The target is a SnoaL-like domain-containing protein from Actinomycetes.

Target sequence: MATPVTSLDQLNLAFADRFNARDLDGLMALNVDDVVFVPAPGQPVQGEAAVRGALEQFLGLNLPISMVVRHVFQSGSTSLAIADWTITGTGPDGSEIALAGTTADVAAYDEEHGWRYVIDNPFGTA

Starting minibinder sequence: MSFLEQIIEGYRRQIEDNRRVVEEYKEELRQLREAGDPAYAEKIEETEEAIKAFELAIKNNEAELAALEAKLAQ

Structure prediction before any mutation:
């Protein structure tokens, strides 16, 4: 399984690295089992198959993600991260693609798994 | 609110948020340029690219919103 993220400031970077490596299993390993993922504004999904399917749609663009972390707040074993992200470039059919947003991500820490997302909301300020 | 109306509202909120992000980046860019410090050259370039990406995303979202609004009117 993928390496745990033990430093909070590395969680969003690990997501971007695994996304850009097309490592879906590694991405899922950054989530708790019952993570809530929000692949469209106000439209959450939950459950391993639903979350995996939604991430596959983003990976299917075959474009890299760029993330810039603005804030990370921690209270004990819980954290909130705000990061700007973009996915831009020429898609598989030659079209110009531009997706962008600002996450509001909640993460939790445990010693076995490190930091993992509890709520992964790429449209967190929408 | 219907499911389609909820999706439309989500697009509206995302467009508004992305516009706010663009304005924040534009203000940051202005401040970086006024500083005149060559050490900021990379940050300036990154900020310019972020503005371009967000503005294109807004344009794309506006096109999608218009299509969804037309669908709702049917």
């Amino acid at each position: 399984m993928a390496t745990p993220v033990t430093s909070l400031d590395q969680l969003n970077l690990a997501f971007a690295d695994r996304f850009n490596a097309r490592d879906l299993d590694g991405l899922m390993a950054l989530n708790v089992d019952d993570v809530v993922f929000v692949p469209a504004p106000g439209q959450p999904v939950q459950g391993e198959a639903a979350v995996r399917g939604a991430l596959e749609q983003f990976l299917g663009l075959n474009l890299p993600i760029s993330m810039v972390v603005r804030h990370v707040f921690q209270s004990g074993s819980t954290s909130l991260a705000i990061a700007d992200w973009t996915i831009t470039g020429t898609g598989p059919d030659g079209s110009e693609i531009a997706l962008a947003g600002t996450t509001a991500d909640v993460a939790a820490y445990d010693e076995e798994h490190g930091w993992r997302y509890v709520i992964d909301n790429p449209f967190g300020t929408a | 609110m219907s499911f389609l109306e909820q999706i439309i509202e989500g697009y509206r909120r995302q467009i508004e948020d992305n516009r706010r992000v663009v304005e924040e980046y534009k203000e940051e860019l202005r401040q970086l340029r006024e500083a005149g410090d060559p050490a900021y050259a990379e940050k300036i370039e990154e900020t310019e690219e972020a503005i371009k990406a967000f503005e294109l995303a807004i344009k794309n979202n506006e096109a999608e919103l218009a299509a969804l609004e037309a669908k709702l009117a049917q």

Every structure and binding outcome here is a prediction drawn from a modeled interface, not a measurement.

If A57K is made, the binder is predicted to bind the target far worse. A57, on the binder's second helix, rests against the target strand formed by A98, L99 and A100. With lysine there, the binder can no longer be placed reliably on the target. The likely reason is that a long, charged side chain cannot fit where a methyl group sat. The starting sequence remains the working design.

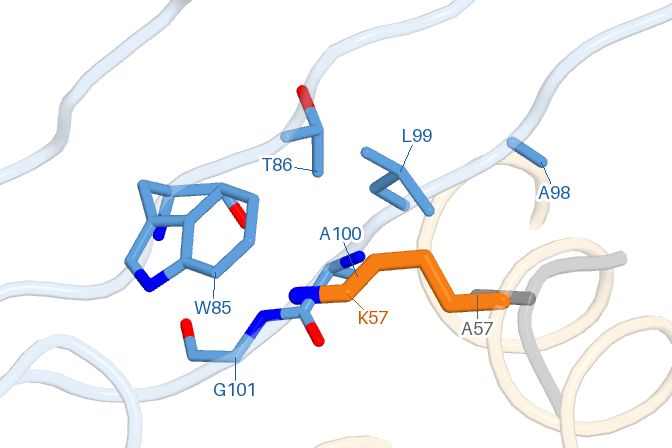
A57K is overlaid on the earlier design's pose near target A98, L99 and A100, with the old side chain gray, the new one orange and target residues blue. These views use one predicted model apiece and draw its polar contacts as dashes; a bond that most other predictions lack is treated as absent in the text.

When it comes to Q14E, predicted binding gets worse. Q14, on the binder's first helix, hydrogen-bonds to the backbone of target A100 and leans on target F123. Glutamate keeps the packing but loses the bond, plausibly because its carboxylate cannot donate a hydrogen as the amide can. The second helix also loosens: binder F54 loses target D84, and binder A57 loses target A100. The substitution is dropped.

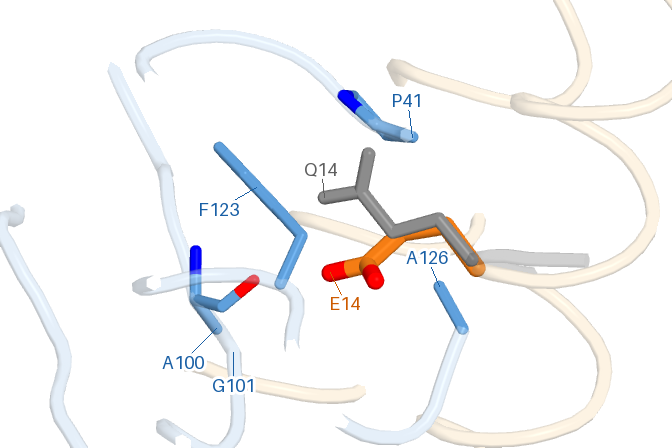
Q14E is shown with target P41, A100 and F123.

Carrying F3I/N18R, the binder is expected to bind far worse than the working design. Both sites are on the first helix, where F3 only grazes target Q43 and N18 hydrogen-bonds to the backbone of target A100. The candidate has no dependable bound arrangement and is set aside. Replacing a short backbone partner with bulky arginine is the more likely cause, though neither substitution is tested alone.

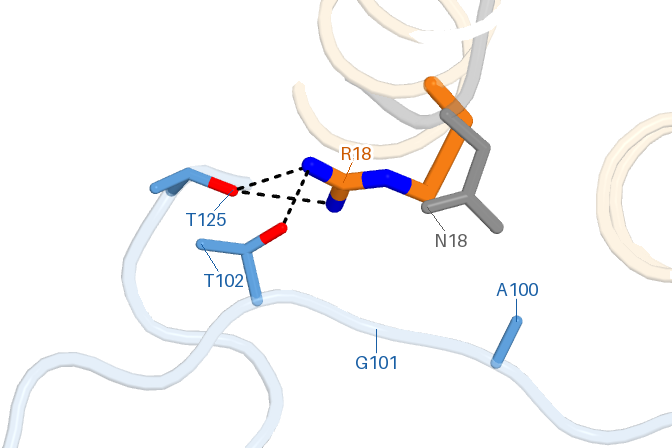
N18R is shown with target A100, G101, T102 and T125.

The bottom line on A53P is poorer predicted binding. Alanine and proline both sit against target T86, so the contacts do not explain the loss. Proline lacks the backbone NH that a helix uses for hydrogen bonding, and it may distort the binder's second helix. Alanine stays.

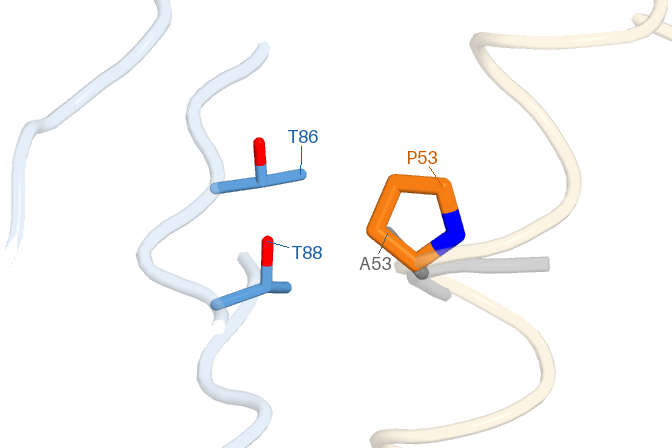
A53P appears beside target T86 and T88.

If F54L/L56M is made, binding is expected to be much weaker. On the second helix, F54 lies across target D84, T86, A100 and G101, while L56 meets target A98. The candidate settles into no convincing pose and is discarded. Glycine and alanine leave a strand's surface fairly flat, which may suit a broad ring better than a branched leucine, but the methionine could share the blame.

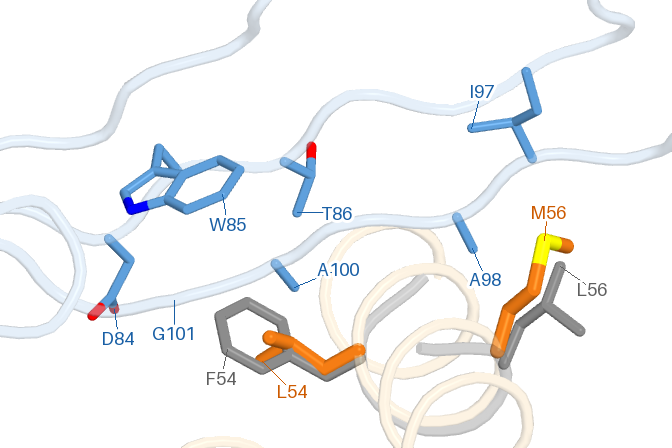
F54L/L56M is overlaid on the earlier design's pose near target D84, T86, A98, A100 and G101.

With D17G/L56I, modeled binding gets worse. D17, on the first helix, packs against target T125 and A126, hydrogen-bonding to the former and to the backbone of the latter. Glycine keeps only a faint touch on T125, and its flexibility may also weaken the helix. Isoleucine at binder position 56 still meets target A98, so suspicion falls mainly on the glycine. Neither substitution is kept.

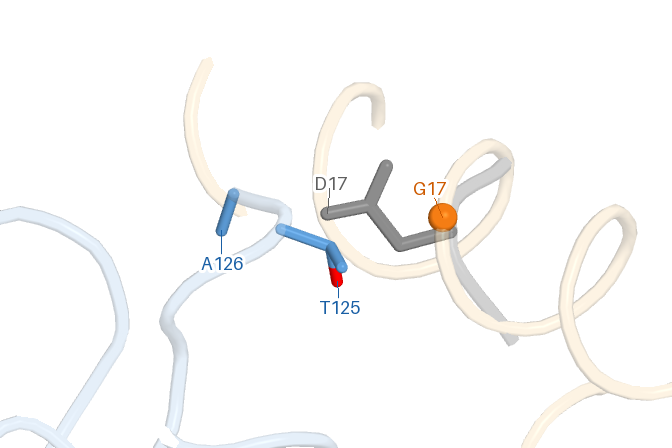
D17G is shown with target T125 and A126.

Carrying R20H/A53Y, the binder is predicted to bind worse than the working design. R20, on the first helix, brushes target T125, whereas histidine makes no lasting contact. Tyrosine at binder position 53 keeps target T86 and also reaches T88, so touching more of the target does not guarantee a gain. The large ring may sit awkwardly against the strand, although its effect cannot be separated from the histidine's. The pair is dropped.

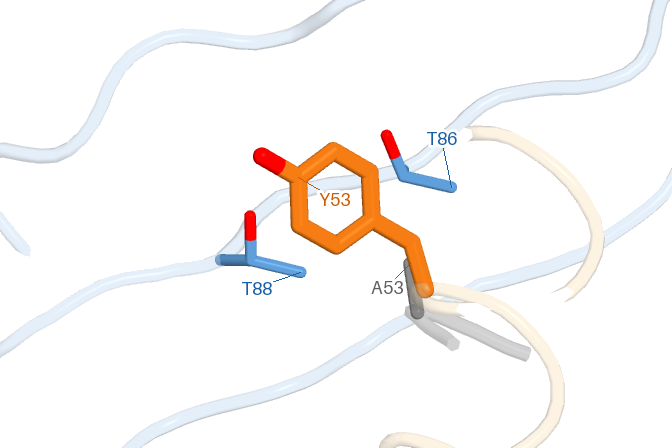
A53Y appears beside target T86 and T88.

The bottom line on Q14R/V21T is improved predicted binding. Arginine at binder position 14 gives up the backbone bond to target A100, but keeps target F123 and adds packing on target P41. Farther along the first helix, V21 only skims target R70, D84 and T102. Threonine is similar in size and carries a hydroxyl, and it forms a hydrogen bond to R70. Either substitution could account for the gain, and both enter the working design.

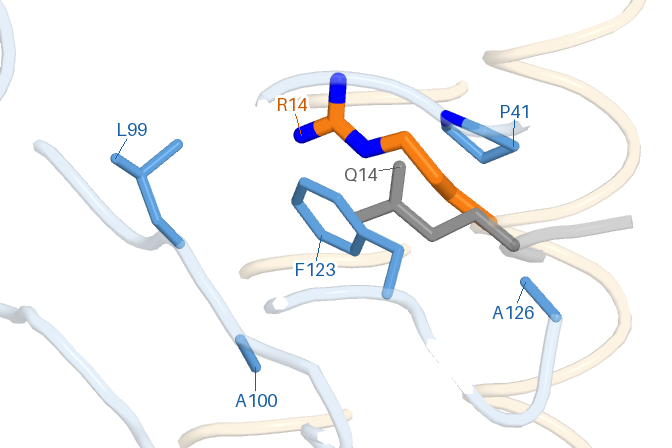
Q14R is shown with target P41, A100 and F123.

If R14H is made next, the binder is predicted to bind better still. Histidine holds on to target P41 and F123 and restores the hydrogen bond to the backbone of target A100. Its compact ring, with a nitrogen that can donate a hydrogen, seems to combine arginine's packing with glutamine's bonding. The gain comes even though binder F54 loses its contact with target D84. H14 joins T21 in the working design.

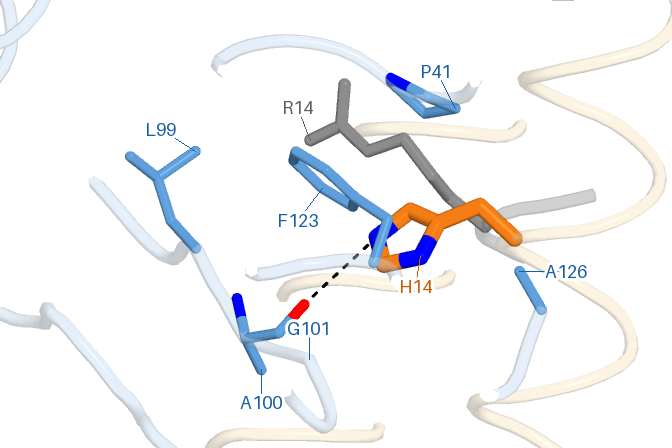
R14H appears among target P41, A100 and F123.

When it comes to A53G/L56Y, predicted binding gets far worse. Without its methyl group, binder position 53 goes from packing on target T86 to merely grazing T86, T88 and A100. Tyrosine at position 56 meets target E96 and A98, as leucine does in the working design. Elsewhere, binder F54 regains target D84, but binder T21 loses its bond to target R70. Lost packing and a more flexible helix may be responsible, though the tyrosine's bulk could contribute. The working design is unchanged.

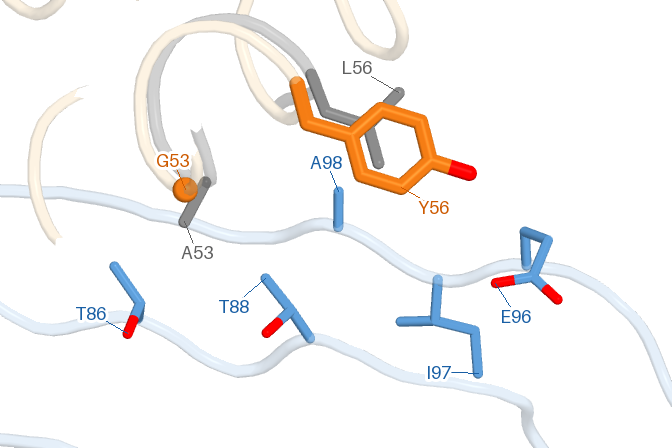
A53G/L56Y is shown with target T86, T88, E96 and A98.

Carrying F54Q, the binder is expected to bind far worse than the working design. The phenylalanine covers target T86, A100 and G101, and with glutamine in its place no reliable complex emerges. Because this substitution stands alone, it shows that position 54 matters in its own right. A flexible, polar side chain is probably a poor replacement for a flat, nonpolar ring lying across the strands. F54 is retained.

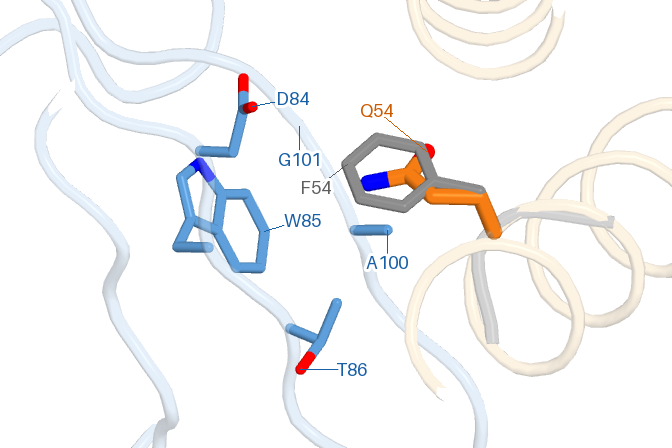
F54Q is overlaid on the earlier design's pose near target D84, T86, A100 and G101.

For H14F, the result is much poorer predicted binding. Phenylalanine keeps target P41 and F123 and adds target G101 and A126, while binder F54 again reaches target D84. What disappears is the hydrogen bond to the backbone of target A100. Extra packing apparently cannot make up for placing a nonpolar ring where a backbone group had a polar partner. Histidine stays.

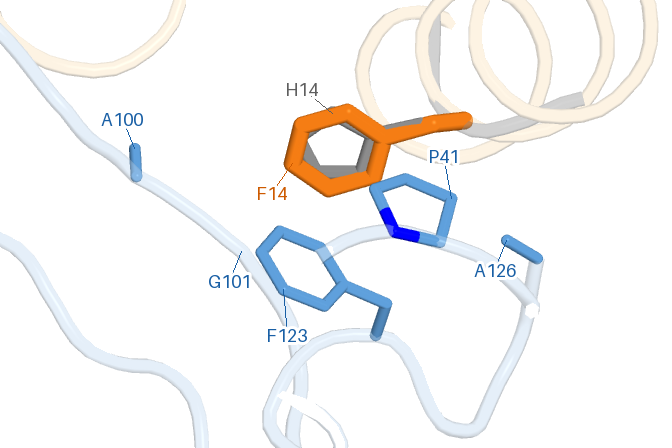
H14F is shown with target P41, A100, G101, F123 and A126.

If G10A/D17N is made, the binder is predicted to bind the target better. On the first helix, G10 hardly reaches target P41, whereas alanine packs against it and should also steady the helix. Asparagine at position 17 preserves the hydrogen bond to target T125 but loses aspartate's packing on T125 and A126. Other contacts form too: binder I7 with target Q43, binder Y11 with target P41, and binder F54 with target D84. A closer fit against the P41 loop is a plausible explanation, though the credit belongs to the pair. Both substitutions are carried forward.

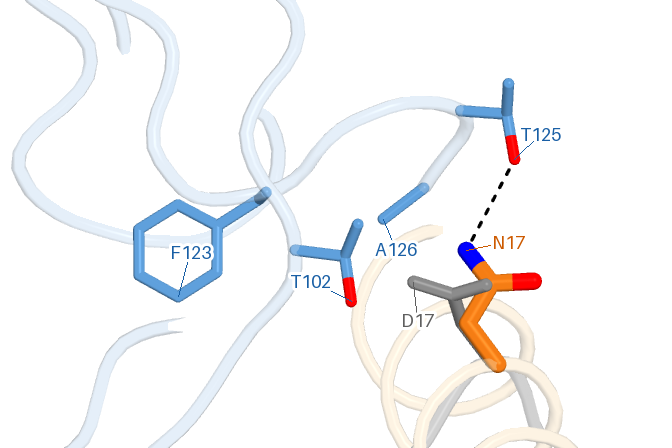
D17N appears with target T102, F123, T125 and A126.

With E24I/F54Y, computed binding gets worse. E24, on the first helix, forms a salt bridge with target R70, which uncharged isoleucine only brushes. Tyrosine at binder position 54 still covers target T86, A100 and G101, loses D84, and adds hydrogen bonds to the backbone of target W85 and G101. The lost salt bridge may outweigh those bonds, or burying the hydroxyl may carry its own cost. The candidate is dropped, leaving the effect of tyrosine alone unknown.

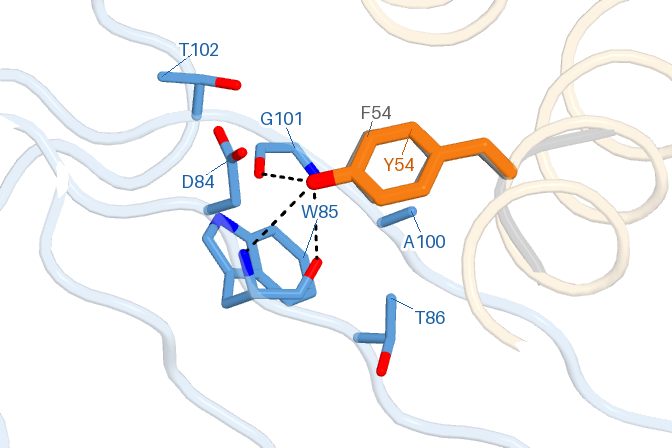
F54Y is shown with target D84, W85, T86, A100 and G101.

Carrying A10M/Y11I, the binder is predicted to bind far worse than the working design. Binder A10 and Y11 both rest on target P41. Methionine keeps that contact and extends to target G42, but isoleucine finds no steady partner, and binder I7 loses target Q43. The longer methionine may push the helix off the loop, or the tyrosine ring may be needed against the proline. Neither substitution is adopted.

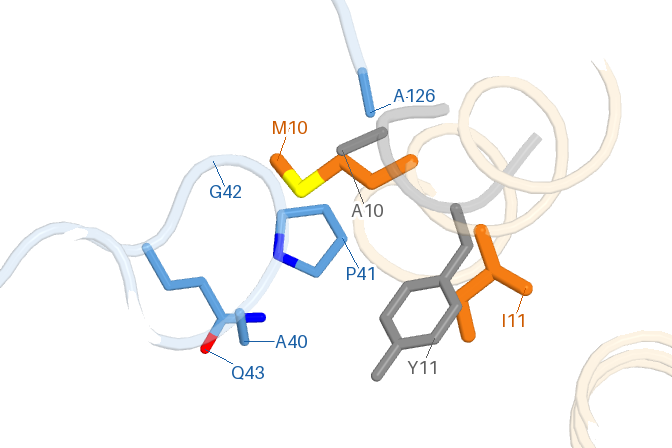
A10M/Y11I appears beside target A40, P41, G42 and Q43.

The bottom line on H14R is much poorer predicted binding. Arginine still packs against target P41 and F123, but the backbone bond to target A100 is gone, and binder I7 and Y11 lose target Q43 and P41, respectively. This agrees with the earlier direct comparison of the two residues. It also suggests, without proving, that V21T drove the gain from Q14R/V21T. Histidine is kept.

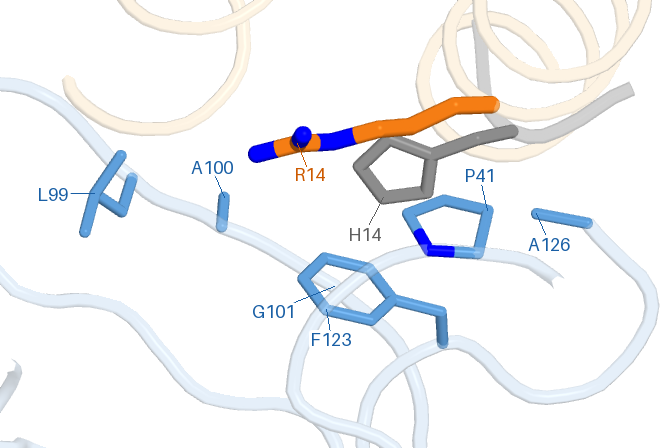
H14R is shown with target P41, A100 and F123.

The best design overall carries G10A/Q14H/D17N/V21T. It is predicted to bind far better than the starting design, and its interface is modeled with confidence.

Final sequence: MSFLEQIIEAYRRHIENNRRTVEEYKEELRQLREAGDPAYAEKIEETEEAIKAFELAIKNNEAELAALEAKLAQ

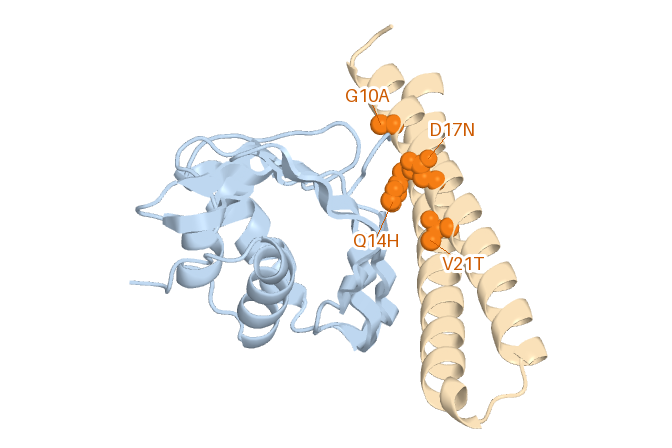
The whole final complex shows the target in pale blue, the binder in pale orange and the side chains that differ from the start as orange spheres.

The predictions favor a binder whose second helix lies closely against the target's strands. That means an aromatic ring at position 54, over target D84, T86, A100 and G101, with small alanines at 53 and 57 and a nonpolar side chain such as leucine at 56, beside target E96 and A98.

On the first helix, they favor a side chain at position 14 that both packs against target P41 and F123 and hydrogen-bonds to the A100 backbone, with histidine the best of those tried. Binder I7, A10 and Y11 supply packing against the target's P41–Q43 loop. Polar partners line the rest of the helix: N17 for target T125, N18 for the target A100 backbone, and T21 and acidic E24 for target R70, although the evidence for these comes from paired substitutions. Binder R13 packs against target A126 and binder Y25 hydrogen-bonds to target D84, but these, like I7, are never varied.

The predictions disfavor lysine at 57, proline at 53, glutamine at 54, and side chains at 14 that forfeit the backbone bond. Less certainly, they argue against glycine at 17 or 53, added bulk at 10, 18 or 53, and removing the Y11 ring or the E24 salt bridge. Against this target, they reward a close fit with satisfied polar groups more than a larger side chain that simply touches more surface.